Q: The target is an alphaproteobacterial 5-carboxymethyl-2-hydroxymuconate isomerase: MPHLSIQYSPQLDQSHDIKALCEQLGEVMVETGVFPRAGVRVRAFPAHHEFVADGHPDNAFVAMQAFVGAGRSLEDKQGAGSAIYAVAEAFFSDRLAGGHFLLSFEIFENDPALSWKRNTILPRLKVEAEPR

The starting binder is a nanobody, numbered sequentially like the target: QVQLQESGGGLVQAGGSLRLSCATSTHLIFALTIAWFRQAPGKEREFVAVLILSEDKTDYANSVKNRFTISRDNAKNTVYLQMNSLKPEDTAVYYCAAWYYAPDVADPSSYKNWGQGTQVTVSS

A model of the two together, with the target as the first chain:
């Protein structure tokens, strides 16, 4: 089941709607068709303390990591990764036009022998999709 | 999955013009690479034009350069192919194709989402 973790400079809360970012990233993860909706999770954490590059006070960052299950092709992971990154690029296009911003994203694949999960959302969604 | 629907095909005389539309089901169109391909009877599907929306970059097959223009309307989630100075050799079924990552924009295998196609027929 895929999940996206975001760490970011707290100053961005004053200029950008990070909740909306999480919602748009979750939407694109599902829309690619690479990830099932019921397992998608996106969350963002403001950095309590940070240092970015030369330490300039205007510097800000957004770092994103996707953790995905095994079994997907490289092509599918690249397509999903490009879609996720494109949404983030568009969301921060104003900051990317300047000289004080770092955006990064990586995908990590889980070892299935080292993954545990239990999902109660999936059975609920199946019931809600059935005709009444 | 993103759904694609082509429209605007038809019969036109040589030297005429048509505009094809590729309507997408997503408001996140800016994340896509969208290409037009065409297939004439008995031939392989060939690349026509591409728009990489995140980079606002276009490219064209040599056979259509300066005659065809790919463009977009983000408000309508639609990509267009304006085809001018049409020739009988342009007769084909035209397909739009899309994916988020196309390392070879001219290779049909780079695209996971395809429309049903629209026929363009150019008479002599």
């Amino acid at each position: 089941m895929p999940h996206l973790s975001i760490q970011y400079s707290p100053q961005l809360d004053q200029s950008h709607d990070i909740k909306a970012l999480c919602e748009q990233l979750g939407e694109v993860m599902v829309e690619t068709g690479v990830f099932p909706r019921a397992g998608v999770r996106v969350r963002a954490f403001p950095a309590h303390h940070e240092f970015v590059a030369d330490g300039h006070p205007d510097n800000a960052f957004v770092a994103m990591q996707a953790f995905v299950g095994a079994g997907r092709s490289l092509e599918d992971k690249q397509g999903a990764g490009s879609a996720i990154y494109a949404v983030a690029e568009a969301f921060f296009s104003d900051r990317l036009a300047g000289g004080h911003f770092l955006l990064s994203f990586e995908i990590f694949e889980n070892d299935p022998a080292l993954s545990w999960k239990r999902n109660t959302i999936l059975p609920r969604l199946k019931v809600e999709a059935e005709p009444r | 999955q993103v759904q694609l629907q082509e429209s605007g095909g038809g019969l036109v005389q040589a030297g005429g013009s048509l505009r094809l539309s590729c309507a997408t089901s997503t408001h996140l169109i800016f994340a896509l690479t969208i290409a037009w391909f065409r297939q004439a009877p008995g031939k392989e599907r060939e690349f026509v034009a591409v728009l990489i929306l995140s980079e606002d970059k276009t490219d064209y097959a040599n056979s259509v350069k300066n005659r065809f223009t790919i463009s977009r309307d983000n408000a309508k989630n639609t990509v267009y192919l304006q085809m001018n100075s049409l020739k009988p050799e342009d007769t084909a079924v035209y397909y739009c194709a899309a994916w988020y990552y196309a390392p070879d924009v001219a290779d049909p295998s780079s695209y996971k989402n395809w429309g049903q196609g629209t026929q363009v027929t150019v008479s002599s």

Where does it sit?

A: On a mostly helical surface. Its CDR1 loop meets the target's Glu27, Val28, Glu31, Val87 and Ala90, while CDR3 covers Thr32, Val34 and the helix face from Asp76 to Ala83. All structures here are computed, and all outcomes are predictions drawn from them, not measurements.

Q: Call the best design so far the reference. Does phenylalanine in place of its Tyr100 hurt binding?

A: No, predicted binding is essentially unchanged. Either ring at this CDR3 position lies against the target's Thr32, Gly79 and Ala83, so the hydroxyl seems dispensable here. The reference changes only when a round improves on it, so tyrosine stays.

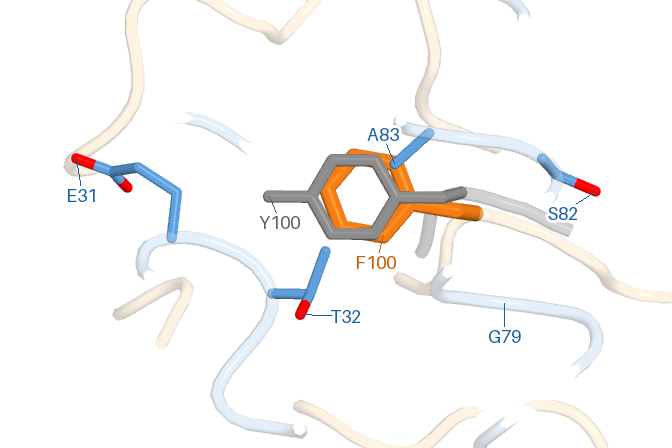
Phenylalanine (orange) replaces binder Tyr100 (gray), with target Glu31, Thr32, Gly79, Ser82 and Ala83 in blue. Dashes in these pictures mark polar contacts in a single prediction; the text goes by what most predictions agree on, which may be fewer bonds.

Q: Is binding impaired by histidine in place of Thr26, proline in place of His27 and leucine in place of Trp99?

A: Yes, severely, in the prediction. Thr26 and His27 in CDR1 hydrogen-bond to the target's Glu31 and Glu27 respectively, and Trp99 in CDR3 rests on its Val34 and Gly79. The variant cannot be placed reliably, and no single substitution can be blamed.

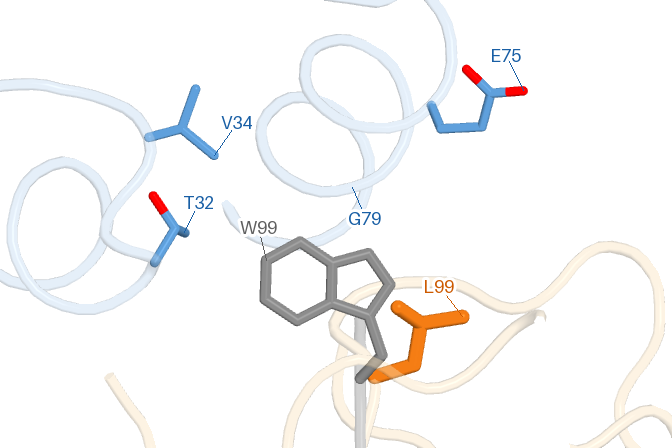
Leucine replaces Trp99, overlaid on the reference pose near target Thr32, Val34, Glu75 and Gly79.

Q: Do methionine in place of Leu28, leucine in place of Phe30 and glutamate in place of Tyr101 undermine the reference?

A: Yes, predicted binding falls sharply. In CDR1, Leu28 touches the target's Glu27 and Val28, and Phe30 its Val87 and Ala90; in CDR3, Tyr101 meets its Gln78 and Ser82. With all three changed, no dependable pose emerges, and their effects cannot be separated.

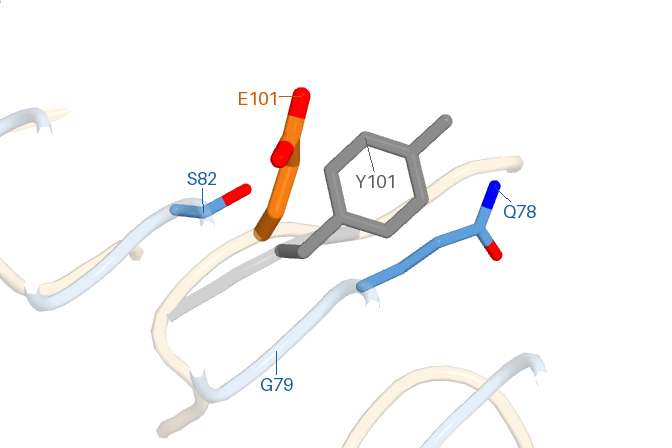
Glutamate replaces Tyr101, overlaid on the reference pose near target Gln78, Gly79 and Ser82.

Q: Does asparagine in place of Trp99 hurt binding?

A: Yes, it hurts predicted binding, and the pose becomes uncertain. A small polar amide probably cannot cover the target's Val34 and Gly79 as the broad indole ring does.

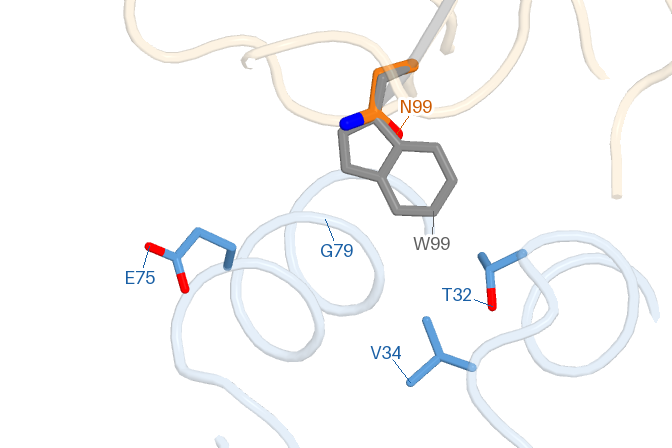
Asparagine replaces Trp99, overlaid on the reference pose near target Val34 and Gly79.

Q: Is binding impaired by alanine in place of Pro108?

A: No, it's predicted to be preserved. Neither residue at this CDR3 position makes lasting contact with the target, and proline stays.

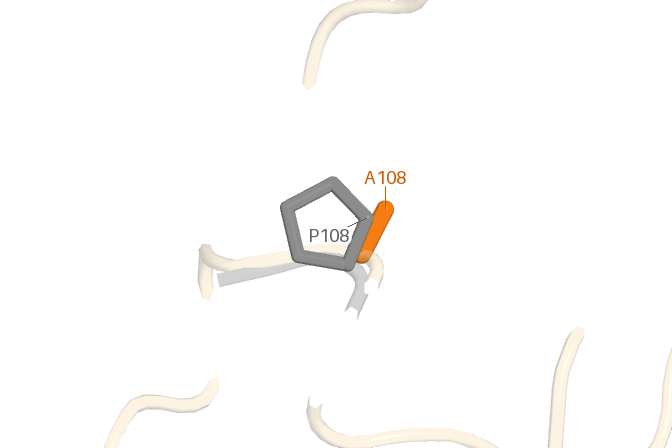
Alanine replaces Pro108, with no target residue close enough to draw.

Q: Does arginine in place of Tyr100 undermine what the reference does well?

A: Yes, modelled binding is far weaker, with no trustworthy pose. The target's Thr32, Gly79 and Ala83 form an uncharged patch, which likely suits a flat ring better than a flexible, charged chain.

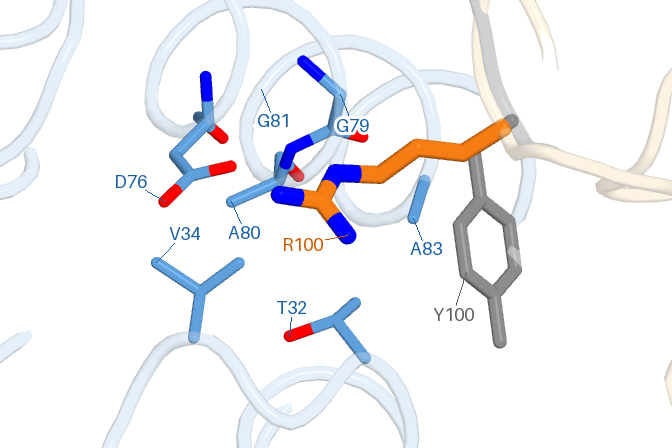
Arginine replaces Tyr100, overlaid on the reference pose near target Thr32, Asp76, Gly79 and Ala83.

Q: Does aspartate in place of Tyr101 hurt binding?

A: Yes, the predicted loss is large, and the binder's placement becomes unclear. The ring against the target's Gln78 and Ser82 gives way to a short carboxylate, which may be costly to shield from water there.

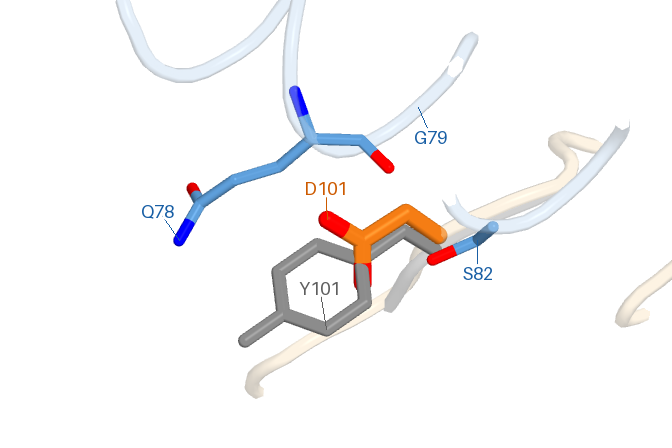
Aspartate replaces Tyr101, overlaid on the reference pose near target Gln78, Gly79 and Ser82.

Q: Is binding impaired by threonine in place of Trp99?

A: Yes, it's predicted to be badly impaired, with no reliable pose. Like asparagine, threonine is probably too small to span the target's Val34 and Gly79.

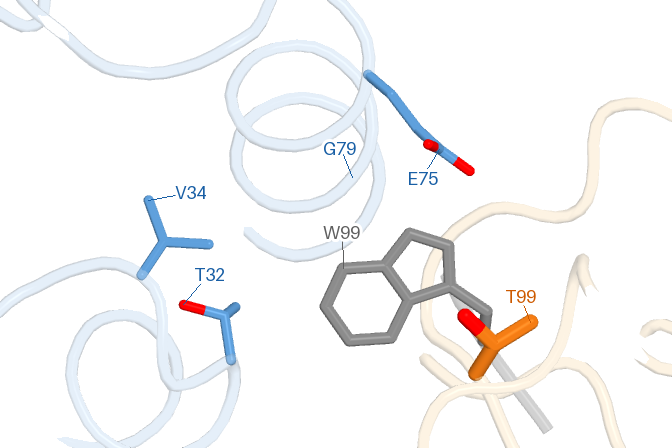
Threonine replaces Trp99 near target Thr32, Val34, Glu75 and Gly79.

Q: Does arginine in place of Ser54 undermine the reference?

A: No, it builds on it, improving predicted binding. This CDR2 serine has no steady partner, whereas arginine reaches across the target's Ala86 to form a salt bridge with Glu89. The binder's Phe30 also picks up Ala86, while its framework Val2 loses touch with target Glu31. Arg54 joins the reference.

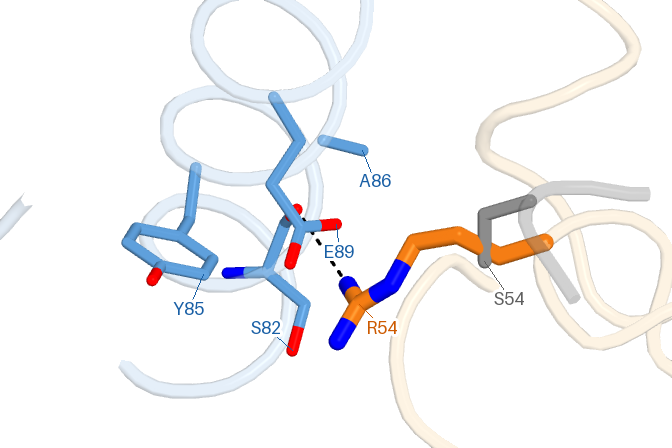
Arginine replaces Ser54 near target Ser82, Tyr85, Ala86 and Glu89.

Q: Does glycine in place of Tyr100 hurt binding?

A: Yes, computed binding drops steeply, and the pose is unresolved. Glycine leaves no side chain to cover the target's Thr32, Gly79 and Ala83, and may also loosen CDR3.

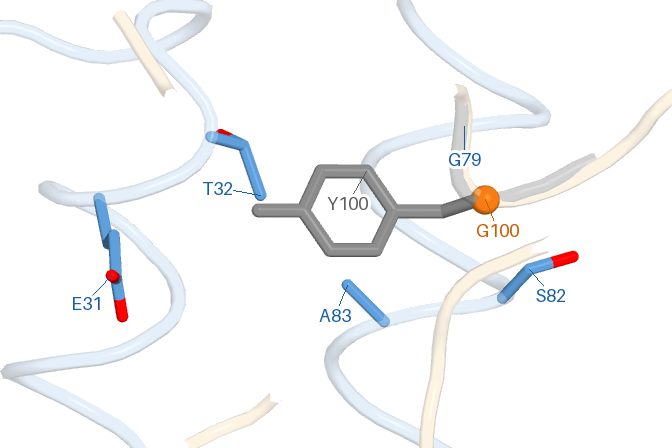
Glycine replaces Tyr100, overlaid on the reference pose near target Thr32, Gly79 and Ala83.

Q: Is binding impaired by isoleucine in place of Thr26?

A: Yes, impairment is predicted. Isoleucine still touches the target's Glu31 but has no hydroxyl, and the hydrogen bond disappears. The binder's His27 gains a backbone hydrogen bond to Glu31 and its Tyr101 gains contact with target Ser82, apparently without making up the loss.

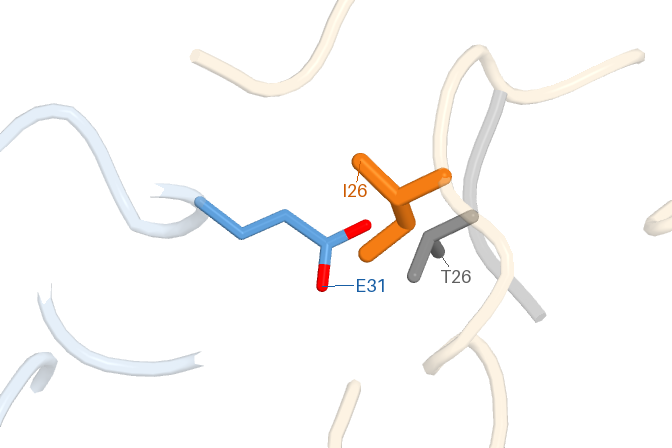
Isoleucine replaces Thr26 beside target Glu31.

Q: Does leucine in place of Phe30, on its own, undermine the reference?

A: Yes, it weakens modelled binding. Phenylalanine spreads over the target's Ala86, Val87 and Ala90, while leucine only grazes Ala90. Being hydrophobic seems insufficient without the ring's reach.

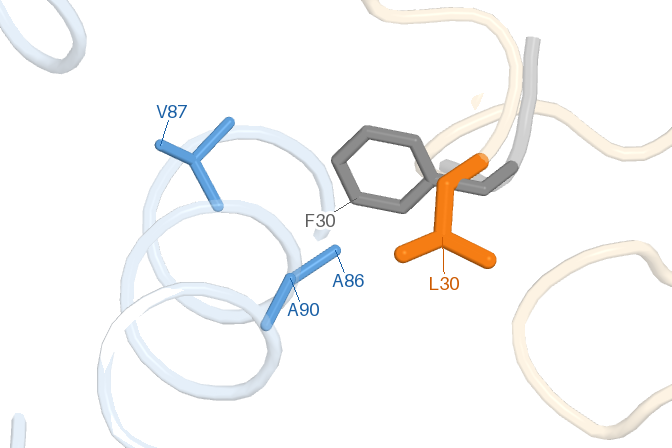
Leucine replaces Phe30 near target Ala86, Val87 and Ala90.

Q: Does phenylalanine in place of Arg54 hurt binding?

A: Yes, it's expected to hurt. The salt bridge to the target's Glu89 goes, phenylalanine finds no stable contact, and the binder's Phe30 slips off target Ala86. Bulk alone appears no substitute for a long, positively charged chain.

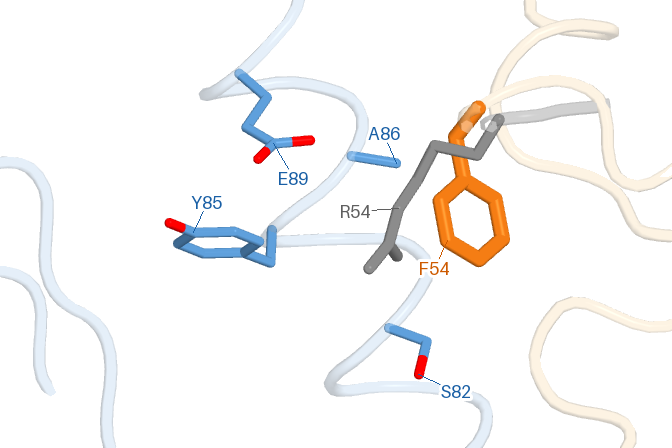
Phenylalanine replaces Arg54 near target Ser82, Tyr85, Ala86 and Glu89.

Q: Is binding impaired by leucine in place of Tyr100?

A: Yes, heavily, according to the prediction, and no convincing pose remains. Of the replacements tried, only phenylalanine holds up, suggesting that the target's Thr32, Gly79 and Ala83 need a flat aromatic face.

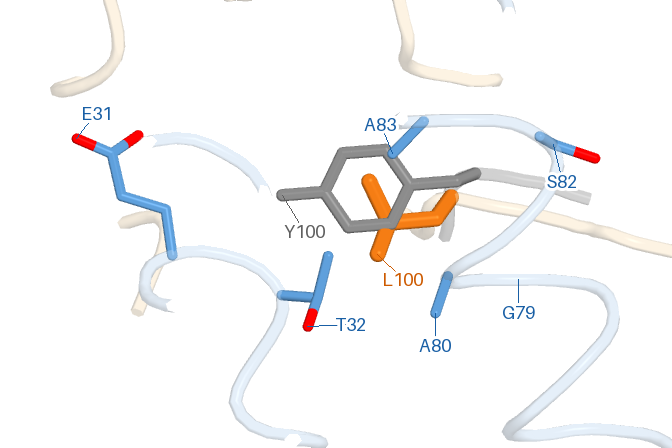
Leucine replaces Tyr100 near target Glu31, Thr32, Gly79 and Ala83.

Q: Does phenylalanine in place of Leu28 undermine what the reference does well?

A: No, it builds on it with a large predicted gain. Leucine in the current reference touches only the target's Val28; phenylalanine also reaches Gln24, Glu27 and Val87, plausibly filling space between the helices. Target Glu31 also regains contact with the binder's Val2 and gains a hydrogen bond with its Tyr100. Phe28 is carried forward.

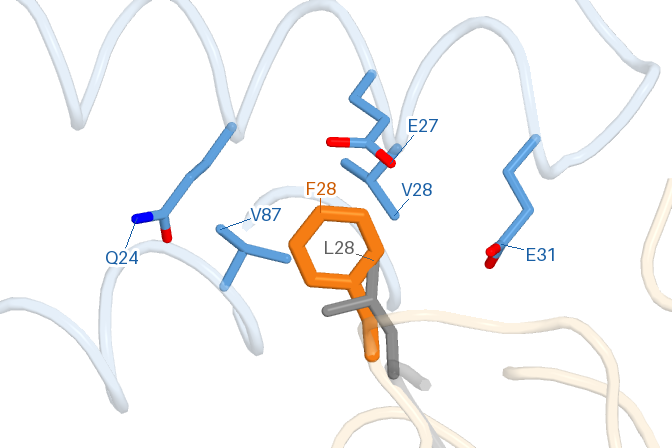
Phenylalanine replaces Leu28 near target Gln24, Glu27, Val28, Glu31 and Val87.

Q: Does proline in place of Tyr101 hurt binding?

A: Yes, predicted binding suffers. Tyrosine leans on the target's Gln78, while proline merely brushes its Ser82. The binder's Arg54 gains a hydrogen bond to that serine, but its Tyr100 loses the one to target Glu31, perhaps because proline constrains the loop.

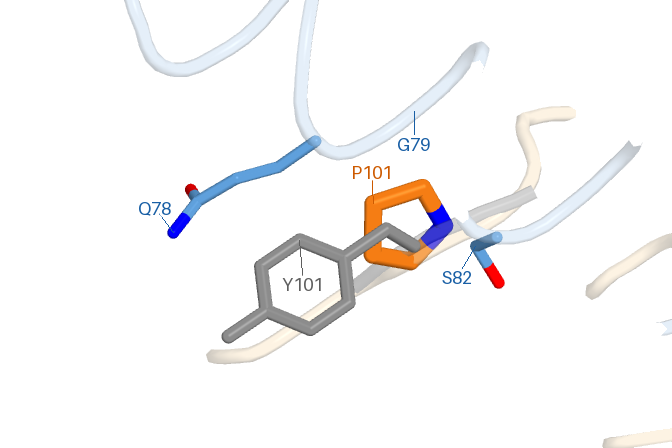
Proline replaces Tyr101 near target Gln78, Gly79 and Ser82.

Q: Is binding impaired by histidine in place of Tyr101?

A: No, it's preserved in the model. Histidine keeps the contact with the target's Gln78, so a smaller aromatic ring seems enough. The reference retains tyrosine.

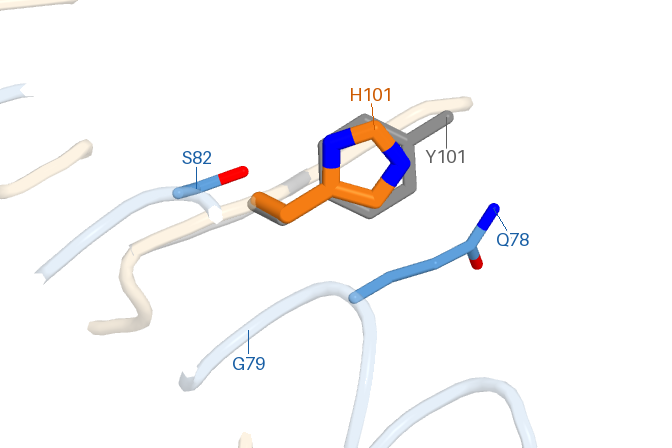
Histidine replaces Tyr101 near target Gln78, Gly79 and Ser82.

Q: Do serine in place of Thr26, valine in place of Ile34 and proline in place of Val105 undermine the reference?

A: No, together they improve predicted binding, and all are kept. Serine maintains the hydrogen bond to the target's Glu31. Binder positions 34 in CDR1 and 105 in CDR3 have no persistent target contact before or after. The contacts don't explain the gain, and no one substitution can take credit.

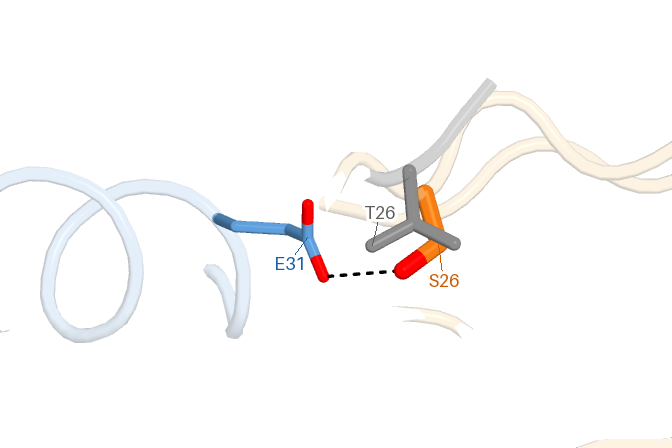
Serine replaces Thr26 beside target Glu31.

Q: Which design comes out best overall?

A: The one carrying Ser26, Phe28, Val34, Arg54 and Pro105, which has a confidently modelled interface and is predicted to bind far better than the start: QVQLQESGGGLVQAGGSLRLSCATSSHFIFALTVAWFRQAPGKEREFVAVLILREDKTDYANSVKNRFTISRDNAKNTVYLQMNSLKPEDTAVYYCAAWYYAPDPADPSSYKNWGQGTQVTVSS

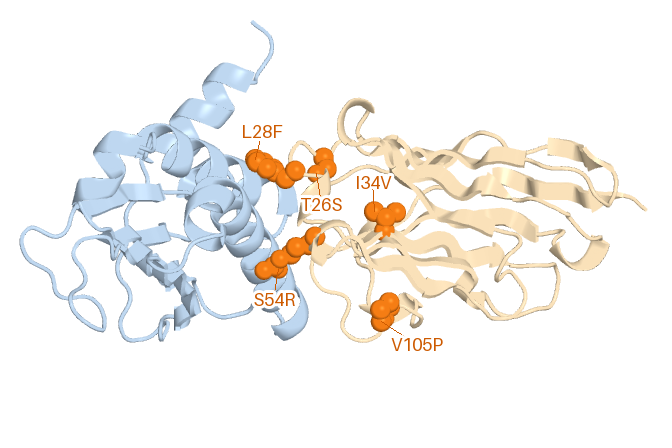
The final complex shows the target in pale blue and the binder in pale orange, with side chains that differ from the start as orange spheres.

Q: What does this target want from a binder?

A: The predictions favor aromatic rings laid against its helices. In CDR3, Trp99 and a tyrosine or phenylalanine at 100 cover the area around target Gly79, whose lack of a side chain probably lets rings lie close, while tyrosine or histidine at 101 meets target Gln78. In CDR1, Phe28 and Phe30 cover the patch around target Val28, Val87 and Ala90.

They also favor partners for the target's acidic residues: a small hydroxyl side chain at binder position 26 for Glu31, and arginine at 54 for Glu89. The binder's Lys112 pairs with target Asp76, though no round tests it.

They disfavor small polar residues at 99, nonaromatic ones at 100, aspartate or proline at 101, leucine instead of the rings at 28 and 30, and hydrophobic replacements for the polar partners at 26 and 54.